Target sequence: MTSVFNKLWNRTATGNSGASAIENQLSFLECQVDRKLLDLWASACIENKDQSWQIRFAKLQQSSLSRVCSQPVSVIDEIDCLNEYCLVYQHIKSEELYINFKSDYTDTAALIYPFVLMPLVQNAIHNGYTSMEKYPVKIKVSGSARLLIMEVSNRVNHRIADQQGTDSIRLFRERLQFLYPDRNDLLFNSNSNTFKATLTVQL

Starting binder sequence: MSEKKYLVQAYIEDGRRILSVFEIDDLPKDGEIISWDDPDDDAPVIFREMTEEEYEREYGEEVRRGEGVRIFRR

Computed backbone of the complex, before any changes:
């Protein structure tokens, strides 16, 4: 019945890029349009409040839509995009989300595939206990021309059973393997208070 | 003469020691701890830049055993 279909799927699954090609696209799309943030923004637009932030989100979304999954962009541009995403999200959620974002990355020529940093930040925002100003989501980006390191931590939300085992994180791991085989290291470390993700990518 | 340098990340995951080794040209900063200064963080990720001689002296046997070792070459 579906023999040709199964053969096509099997070839995709066994090739260098086969197992991860669909997951690469899905992970990219989850970042390109964050449906939870978009829903919050649409509600704010319907209420016709805070017009300057509505415009700011619209510009961010336009920039995100210009990214192409297979086309690397400058690391600095991705960090700036990530920072703007955090500012917009924090503003819209107000006292329900506190974020500290810090970057000391200065190389101007290095390239990265788009939205390789975003999945860990989305994970912290969507799954962390984020409403305590004393314990914000913390994001630090560092690196050089050939190495990018990001650390993201959040206060543990005890209603979340497995923050590192979400479908989005599984897709992201497949994307890292597809884009950066043998050039990525994604670590999760947690205690009763803090969940931490550390991503290292050789550029 | 260009010396090999290594960034070594040593940490505990699920009670097991993991060693990630990156062959590198440069570092963000010498000896910098890439972790937020958080008193609740009991498992910080620490990056140590080292020369090939320091690397061999401190980690050579562990790397050769291969248990829990991840190597990332240039």
């Amino acid at each position: 019945m579906t023999s040709v279909f199964n053969k096509l799927w099997n070839r995709t699954a066994t090739g260098n890029s086969g197992a991860s090609a669909i997951e690469n696209q899905l992970s990219f799309l989850e970042c390109q349009v964050d449906r939870k943030l978009l829903d919050l923004w649409a509600s704010a637009c319907i209420e016709n409040k805070d017009q300057s932030w509505q415009i700011r989100f619209a510009k961010l979304q336009q920039s995100s839509l210009s990214r192409v999954c297979s086309q690397p962009v400058s690391v600095i541009d991705e960090i700036d995009c990530l920072n703007e995403y955090c500012l917009v999200y924090q503003h819209i959620k107000s006292e329900e989300l506190y974020i500290n974002f810090k970057s000391d990355y200065t190389d101007t020529a290095a390239l990265i595939y788009p939205f390789v940093l975003m999945p860990l930040v989305q994970n912290a925002i969507h799954n962390g206990y984020t409403s305590m100003e004393k314990y914000p989501v913390k994001i630090k980006v560092s690196g050089s021309a050939r190495l990018l390191i990001m650390e993201v931590s959040n206060r543990v939300n005890h209603r979340i059973a497995d923050q590192q085992g979400t479908d989005s994180i599984r897709l992201f791991r497949e994307r890292l393997q597809f884009l950066y085989p043998d050039r990525n290291d994604l670590l999760f470390n947690s205690n009763s208070n803090t969940f931490k993700a550390t991503l290292t990518v050789q550029l | 003469m260009s010396e090999k340098k290594y960034l070594v990340q040593a940490y505990i995951e699920d009670g097991r020691r993991i060693l990630s080794v990156f062959e590198i040209d440069d570092l963000p900063k010498d000896g910098e701890i890439i972790s937020w200064d958080d008193p609740d963080d009991d498992a910080p990720v620490i990056f140590r830049e080292m020369t090939e001689e320091e690397y061999e002296r401190e980690y050579g046997e562990e790397v050769r055993r291969g248990e829990g070792v991840r190597i990332f070459r240039r």

The target was a Sphingobacterium protein containing a signal transduction histidine kinase internal region domain, and the binder was a 74-residue minibinder. The site lay mostly on target strands, where nonpolar Leu147, Ile149 and Leu187 sat among polar and charged residues, including Lys138, Asp185, Asn189, Lys196 and Gln202. Target loops supplied Arg146 and Asn191.

All structures and binding changes described here were computational predictions, not experimental observations. Each design was made from, and compared with, the best sequence so far, called the parent sequence.

## Design 1: D25Y and I33Q

Both substitutions fell in binder loops. Asp25 had formed a salt bridge with target Arg146, while Ile33 had only grazed target Lys140. With this pair, predicted binding suffered, and the parent sequence stayed. The variant could not be placed reliably on the target. Losing the charge pair was a plausible cause, although the effect of Gln33 could not be separated from it.

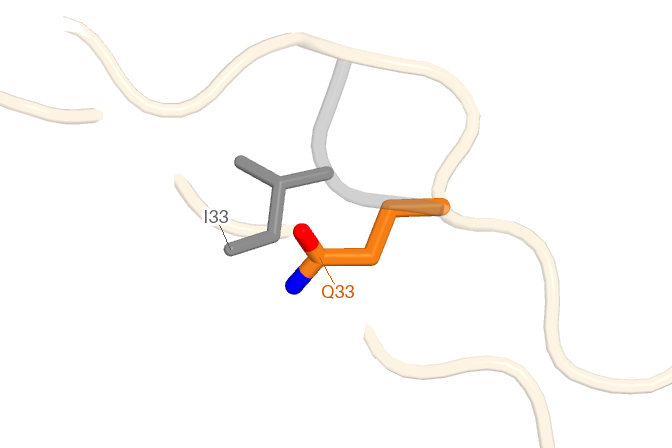
I33Q overlaid on the parent pose, with the old side chain gray and the new one orange; target residues, blue in the close-ups, were too distant to draw here. Each close-up shows one of several predicted models, with close polar atoms joined by dashes; only those that persist from model to model count as bonds in the text.

## Design 2: I34S

Binder Ile34, in a loop, had rested against target Ile149. Per the model, I34S probably did not alter affinity, and it was not kept. Serine found no lasting partner, and the backbone hydrogen bond from binder Phe72 to target Gln202 also disappeared. Neither lost contact seemed essential in this setting.

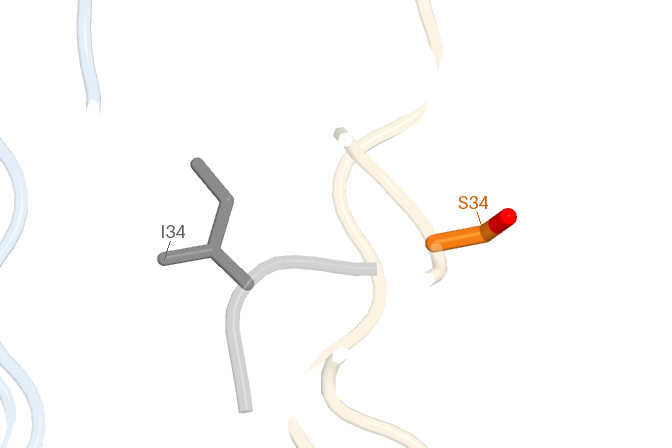
I34S with the parent binder overlaid on the new pose and no target residue near enough to draw.

## Design 3: Y11F

This substitution removed the hydroxyl from Tyr11, which lay on the binder's first strand against target Leu187. For predicted binding, Y11F was likely a wash, and tyrosine was retained. Phe11 leaned on target Asn189 instead, suggesting that the ring could serve here without its hydroxyl.

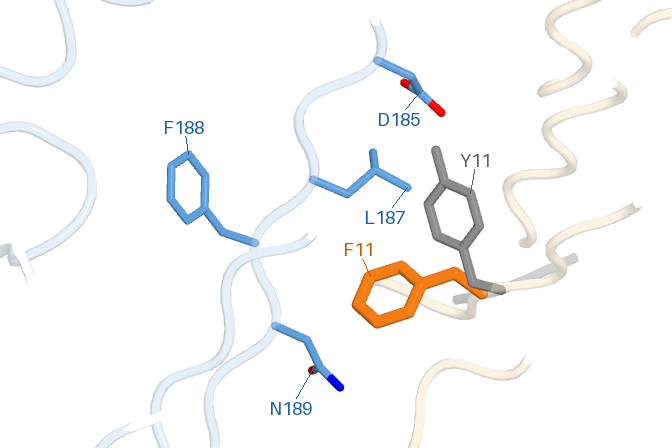
Y11F beside target Asp185, Leu187, Phe188 and Asn189.

## Design 4: I33E and F72N

Binder Ile33 had brushed target Lys140. Phe72, on the binder's fourth strand, had covered the target stretch from Asp182 to Asp185 and made a backbone hydrogen bond to Gln202. The double mutant was expected to bind less avidly than the parent sequence and was dropped. No dependable pose emerged. Small, polar asparagine probably could not replace the ring's broad surface, though Glu33 may also have contributed.

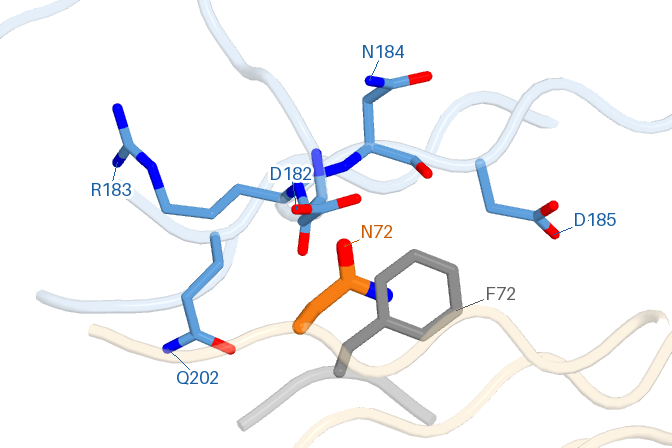
F72N with target Asp182, Arg183, Asn184, Asp185 and Gln202.

## Design 5: L7Y, Q9T and E13R

These residues of the binder's first strand had touched the target only lightly: Leu7 at Leu147, Gln9 around Leu187 and Thr200, and Glu13 at Phe188. The predicted consequence for complex formation was a loss, so none was kept. The binder's placement became uncertain, and such faint original contacts did not explain why.

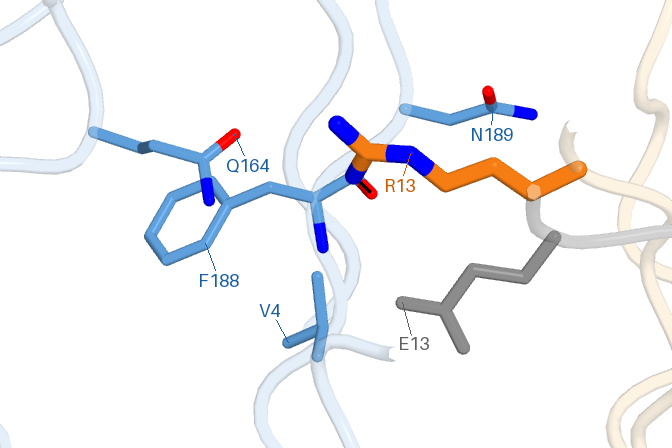
E13R with target Val4, Gln164, Phe188 and Asn189.

## Design 6: S20Y

Ser20, on the binder's second strand, had hydrogen-bonded to target Asp185. Against the target, the S20Y form was predicted to perform worse than the parent sequence, and serine stayed. The model settled on no clear complex. Tyrosine also has a hydroxyl, but holds it much farther from the backbone, so it probably overshot the carboxylate or crowded the interface.

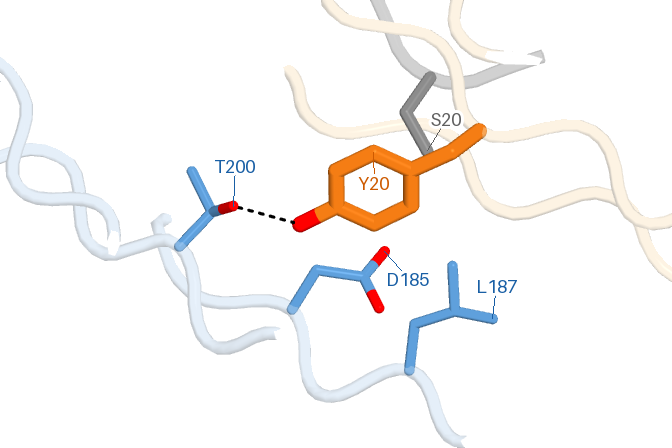
S20Y beside target Asp185, Leu187 and Thr200.

## Design 7: F22V, I34Q and R74K

Phe22, on the binder's second strand, had lain against target Thr200 and Gln202. Binder Ile34 had met target Ile149, and the binder's terminal Arg74 had sat near the like charge of target Arg146. As for this combination, computed binding suffered, and it was discarded. No trustworthy pose was found. Since position 34 had tolerated serine and lysine preserved the charge at 74, suspicion fell mainly on the lost ring at 22.

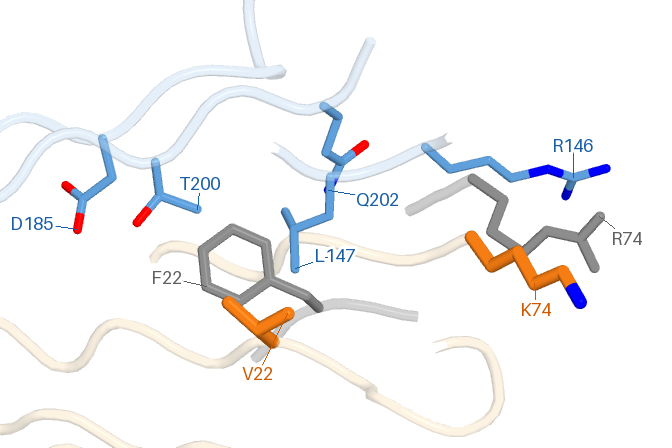
F22V and R74K with target Arg146, Leu147, Asp185, Thr200 and Gln202.

## Design 8: Q9R and D40H

Binder Gln9 had made only glancing contacts, whereas Asp40, in a binder loop, had formed a salt bridge with target Arg155 and a backbone hydrogen bond to target Asn191. Per the model, the pair probably lowered affinity, and the parent sequence stood. The binding mode was left unresolved. Both substitutions made the binder less negative, which may have suited this lysine- and arginine-bearing site poorly.

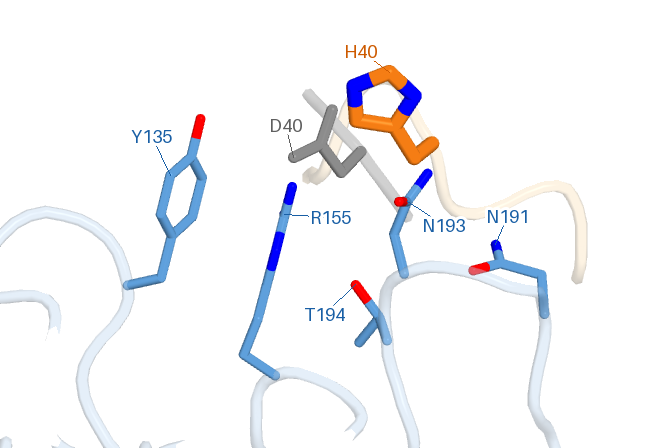
D40H with target Tyr135, Arg155, Asn191, Asn193 and Thr194.

## Design 9: E49F

Glu49, on the binder's third strand, had lacked a consistent partner on the target. E49F was likely an improvement in predicted binding, and this design became the parent sequence. Phe49 packed against target Leu147, plausibly covering nonpolar surface that a carboxylate could not use. That apparently outweighed the loss of binder Asp40's salt bridge and of the contacts from binder Ile34 and Trp36 to target Ile149 and Lys138, respectively.

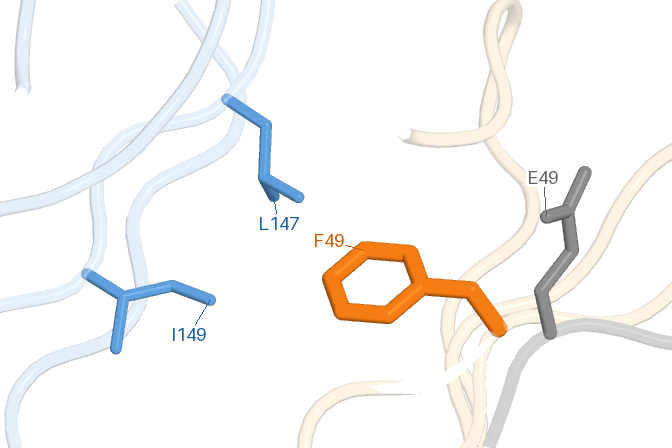
E49F beside target Leu147 and Ile149.

## Design 10: Y11F, F22N and D41Q

Binder Tyr11 had contacted target Leu187, and binder Phe22 had spanned target Asp185, Thr200 and Gln202. Asp41, in a binder loop, had paired with target Lys196. The triple mutant was expected to bind far less avidly than the parent sequence and was set aside. It gave no credible pose. Because Y11F alone had been neutral, the likelier causes were the missing ring at 22, the missing salt bridge at 41, or both.

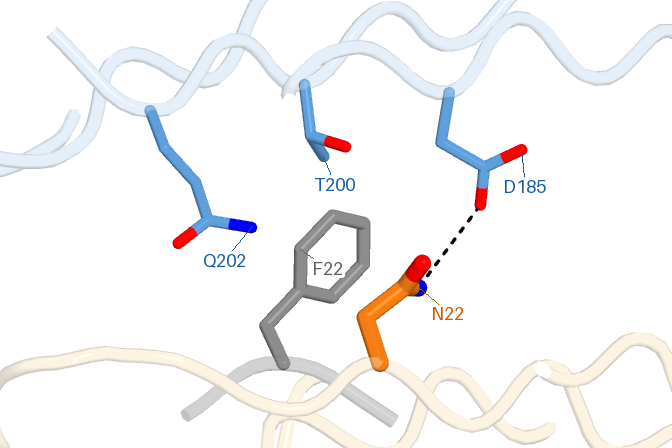
F22N beside target Asp185, Thr200 and Gln202.

## Design 11: D38L, A43R and F49I

In a binder loop, Asp38 had formed a salt bridge with target Lys138, and Ala43 had made backbone hydrogen bonds to target Asn189 and Lys196. Binder Phe49 had covered target Leu147. For complex formation, the computed result was a loss, leaving the parent sequence unchanged.

The binder shifted: Leu38 met target Lys196, Arg43 merely skimmed target Asn189, and Ile49 had no stable partner. New contacts appeared, including a hydrogen bond from binder Asp26 to target Ser144, but binder Asp41 lost its salt bridge and binder Glu23 its backbone bond to target Gln202. The cost probably reflected both lost charge pairing and lost aromatic packing.

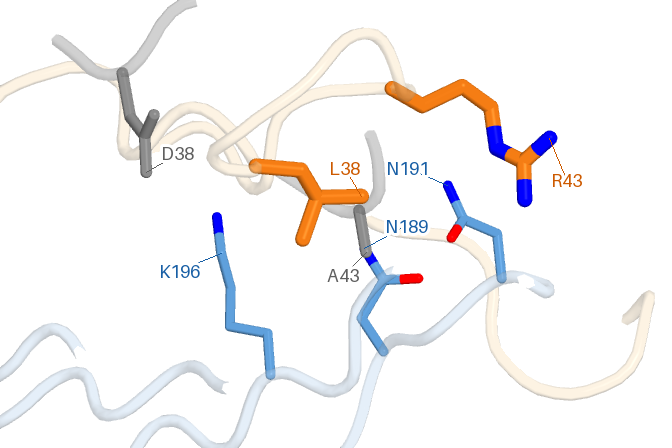
D38L and A43R with target Asn189, Asn191 and Lys196, the parent binder overlaid on the new pose.

## Design 12: L7N, I18A and A43N

Binder Leu7 had rested on target Leu147, while Ile18, on the binder's second strand, had made no persistent contact. Binder Ala43 had held target Asn189 and Lys196 through backbone hydrogen bonds. Against the target, this form was predicted to perform far better than the parent sequence, and all three substitutions were carried forward.

Binder Asn43 hydrogen-bonded to both the backbone and side chain of target Asn189 and kept the backbone bond to Lys196. On the binder, Asn7 still touched target Leu147, Ala18 stayed out of contact, and Asp25 lost its salt bridge. An amide can both donate and accept hydrogen bonds, making Asn43 the most visible explanation, but no design tested it alone.

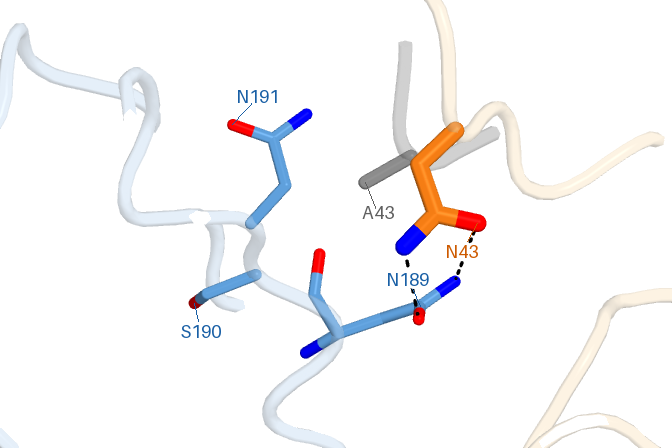
A43N beside target Asn189, Ser190 and Asn191.

## Design 13: D26T

Asp26, in a binder loop, had lightly brushed target Ser144, Ala145 and Arg146. In the case of D26T, predicted binding suffered greatly, and it was rejected. The model could not position the variant with confidence. The sparse contacts did not account for so large an effect, although attraction to target Arg146 or the shape of the binder loop may have mattered.

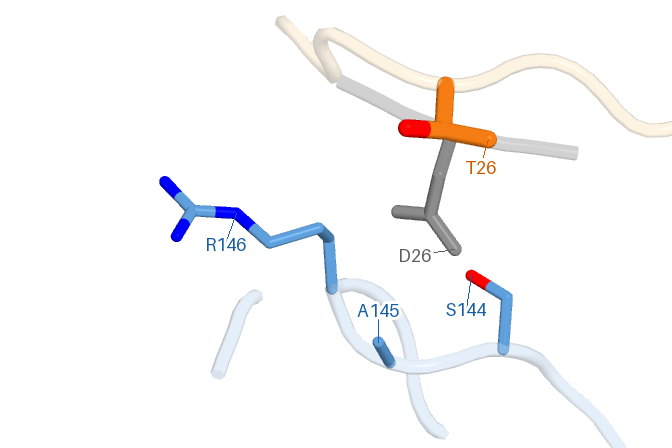
D26T beside target Ser144, Ala145 and Arg146.

## Design 14: D26E and F47W

Binder Asp26 had hovered by target Arg146, and Phe47, on the binder's third strand, had pressed against target Ile149. Per the model, the pair probably boosted affinity, and this design became the parent sequence.

Glu26 formed a salt bridge with target Arg146, and Trp47 reached target Ser142 as well as Ile149. Binder Ser20 also gained contact with target Leu187, and binder Phe22 with target Arg183 and Asn184. Each substitution kept its chemical character while extending its reach, so either or both could have helped.

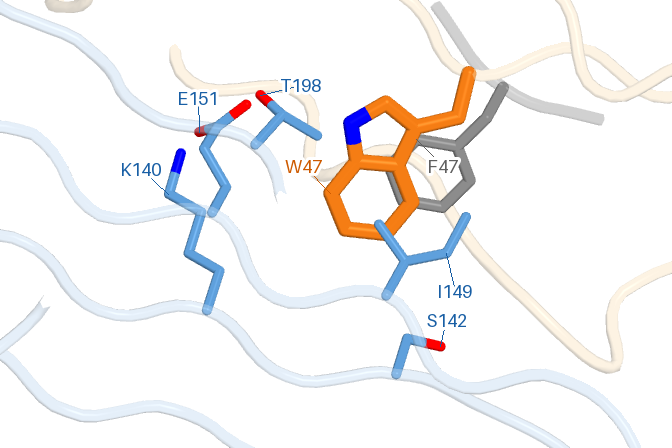
F47W with target Lys140, Ser142, Ile149, Glu151 and Thr198.

## Design 15: Y11F, F22D and D38V

Binder Tyr11 had touched target Leu187 and Asn189, and binder Phe22 had spread over target Arg183 to Asp185, Thr200 and Gln202. Binder Asp38 had formed salt bridges with target Lys138 and Lys140. The combination was likely a major setback for predicted binding and was not kept. No convincing complex resulted. Asp22 would have put negative charge near target Asp185, and Val38 could not pair with lysine; either could explain the decline.

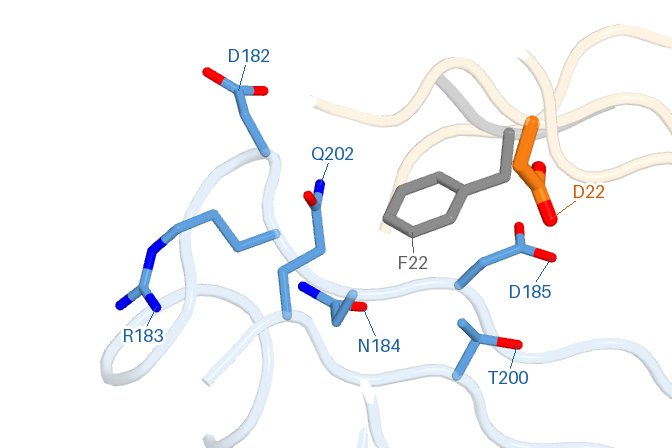
F22D overlaid on the parent pose, with target Asp182 to Asp185, Thr200 and Gln202.

## Design 16: S20Y and D38Q

Binder Ser20 had bonded to target Asp185 and touched Leu187, while binder Asp38 had engaged target Lys138 and Lys140. This mutant was expected to bind far less avidly than the parent sequence, which was retained. Its pose was indeterminate. Tyr20 had already been unfavorable alone, and removing the charge at 38 may have added to the penalty.

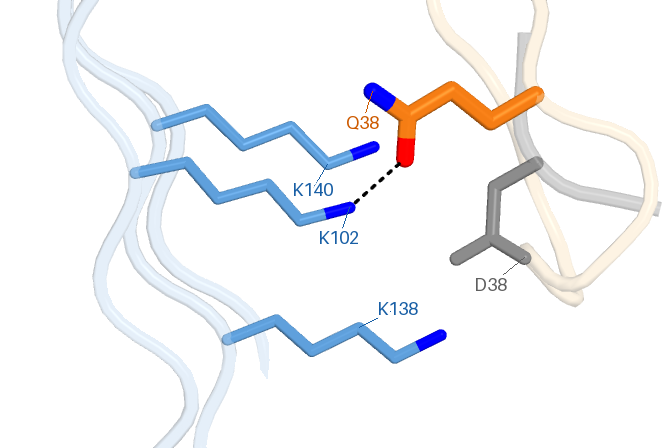
D38Q beside target Lys102, Lys138 and Lys140.

## Design 17: E32L

Glu32, in a binder loop, had lain against target Ser144. The modelled consequence for complex formation was a large loss, and glutamate stayed. Leu32 held no lasting contact, binder Ile33 lost its packing against target Ser142 and Gly143, and binder Ser20 no longer rested on target Leu187. Glutamate may therefore have helped seat its loop and position its neighbor.

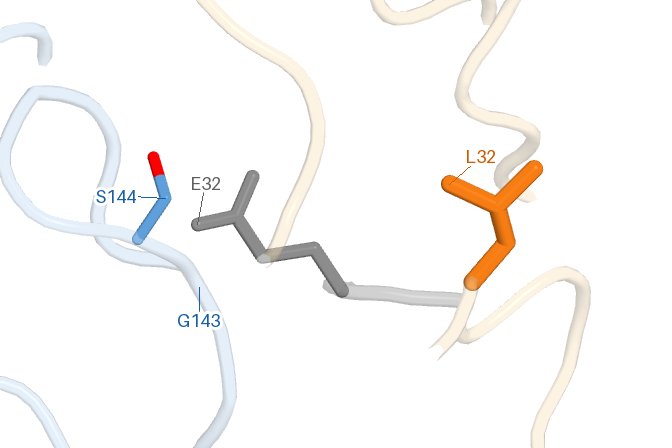
E32L beside target Gly143 and Ser144.

## The best design and what the target favored

Design 14 was the best overall. It carried L7N, I18A, D26E, A43N, F47W and E49F, had a confidently modelled interface, and was predicted to bind far better than the starting design.

Final binder sequence: MSEKKYNVQAYIEDGRRALSVFEIDELPKDGEIISWDDPDDDNPVIWRFMTEEEYEREYGEEVRRGEGVRIFRR

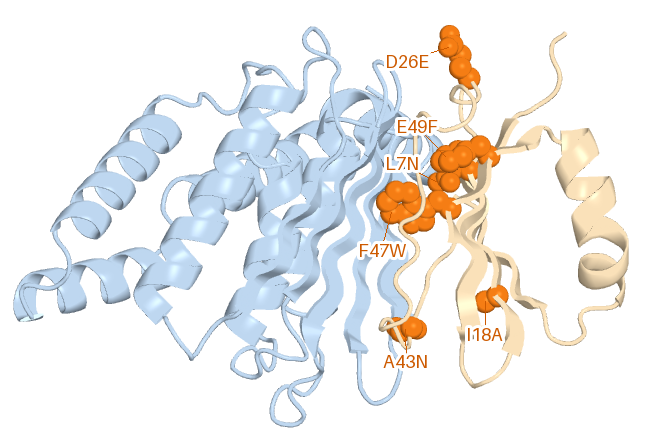
The whole final complex, with the target pale blue, the binder pale orange and the side chains that differed from the start as orange spheres.

The predictions favored aromatic side chains against the target's strands. Binder Trp47 and Phe49, alongside Ile33, covered the nonpolar patch at target Leu147 and Ile149, while binder Phe22 spanned the surface around target Asp185, Thr200 and Gln202.

Around these rings, they favored acidic loop residues facing the target's positive charges: binder Asp25 and Glu26 at target Arg146, binder Asp38 at target Lys138 and Lys140, and binder Asp41 at target Lys196. Compact hydrogen-bonding side chains suited the polar spots, with binder Ser20 at target Asp185 and binder Asn43 at target Asn189. Binder positions 11 and 34 tolerated phenylalanine and serine, respectively, in the starting sequence.

The clearest binder substitutions to avoid, each tested alone, were bulky tyrosine at 20, threonine at 26 and leucine at 32. With less certainty, because the substitutions came in groups, the predictions also disfavored removing the rings at 22 and 72 or neutralizing the acids at 25, 38 and 41.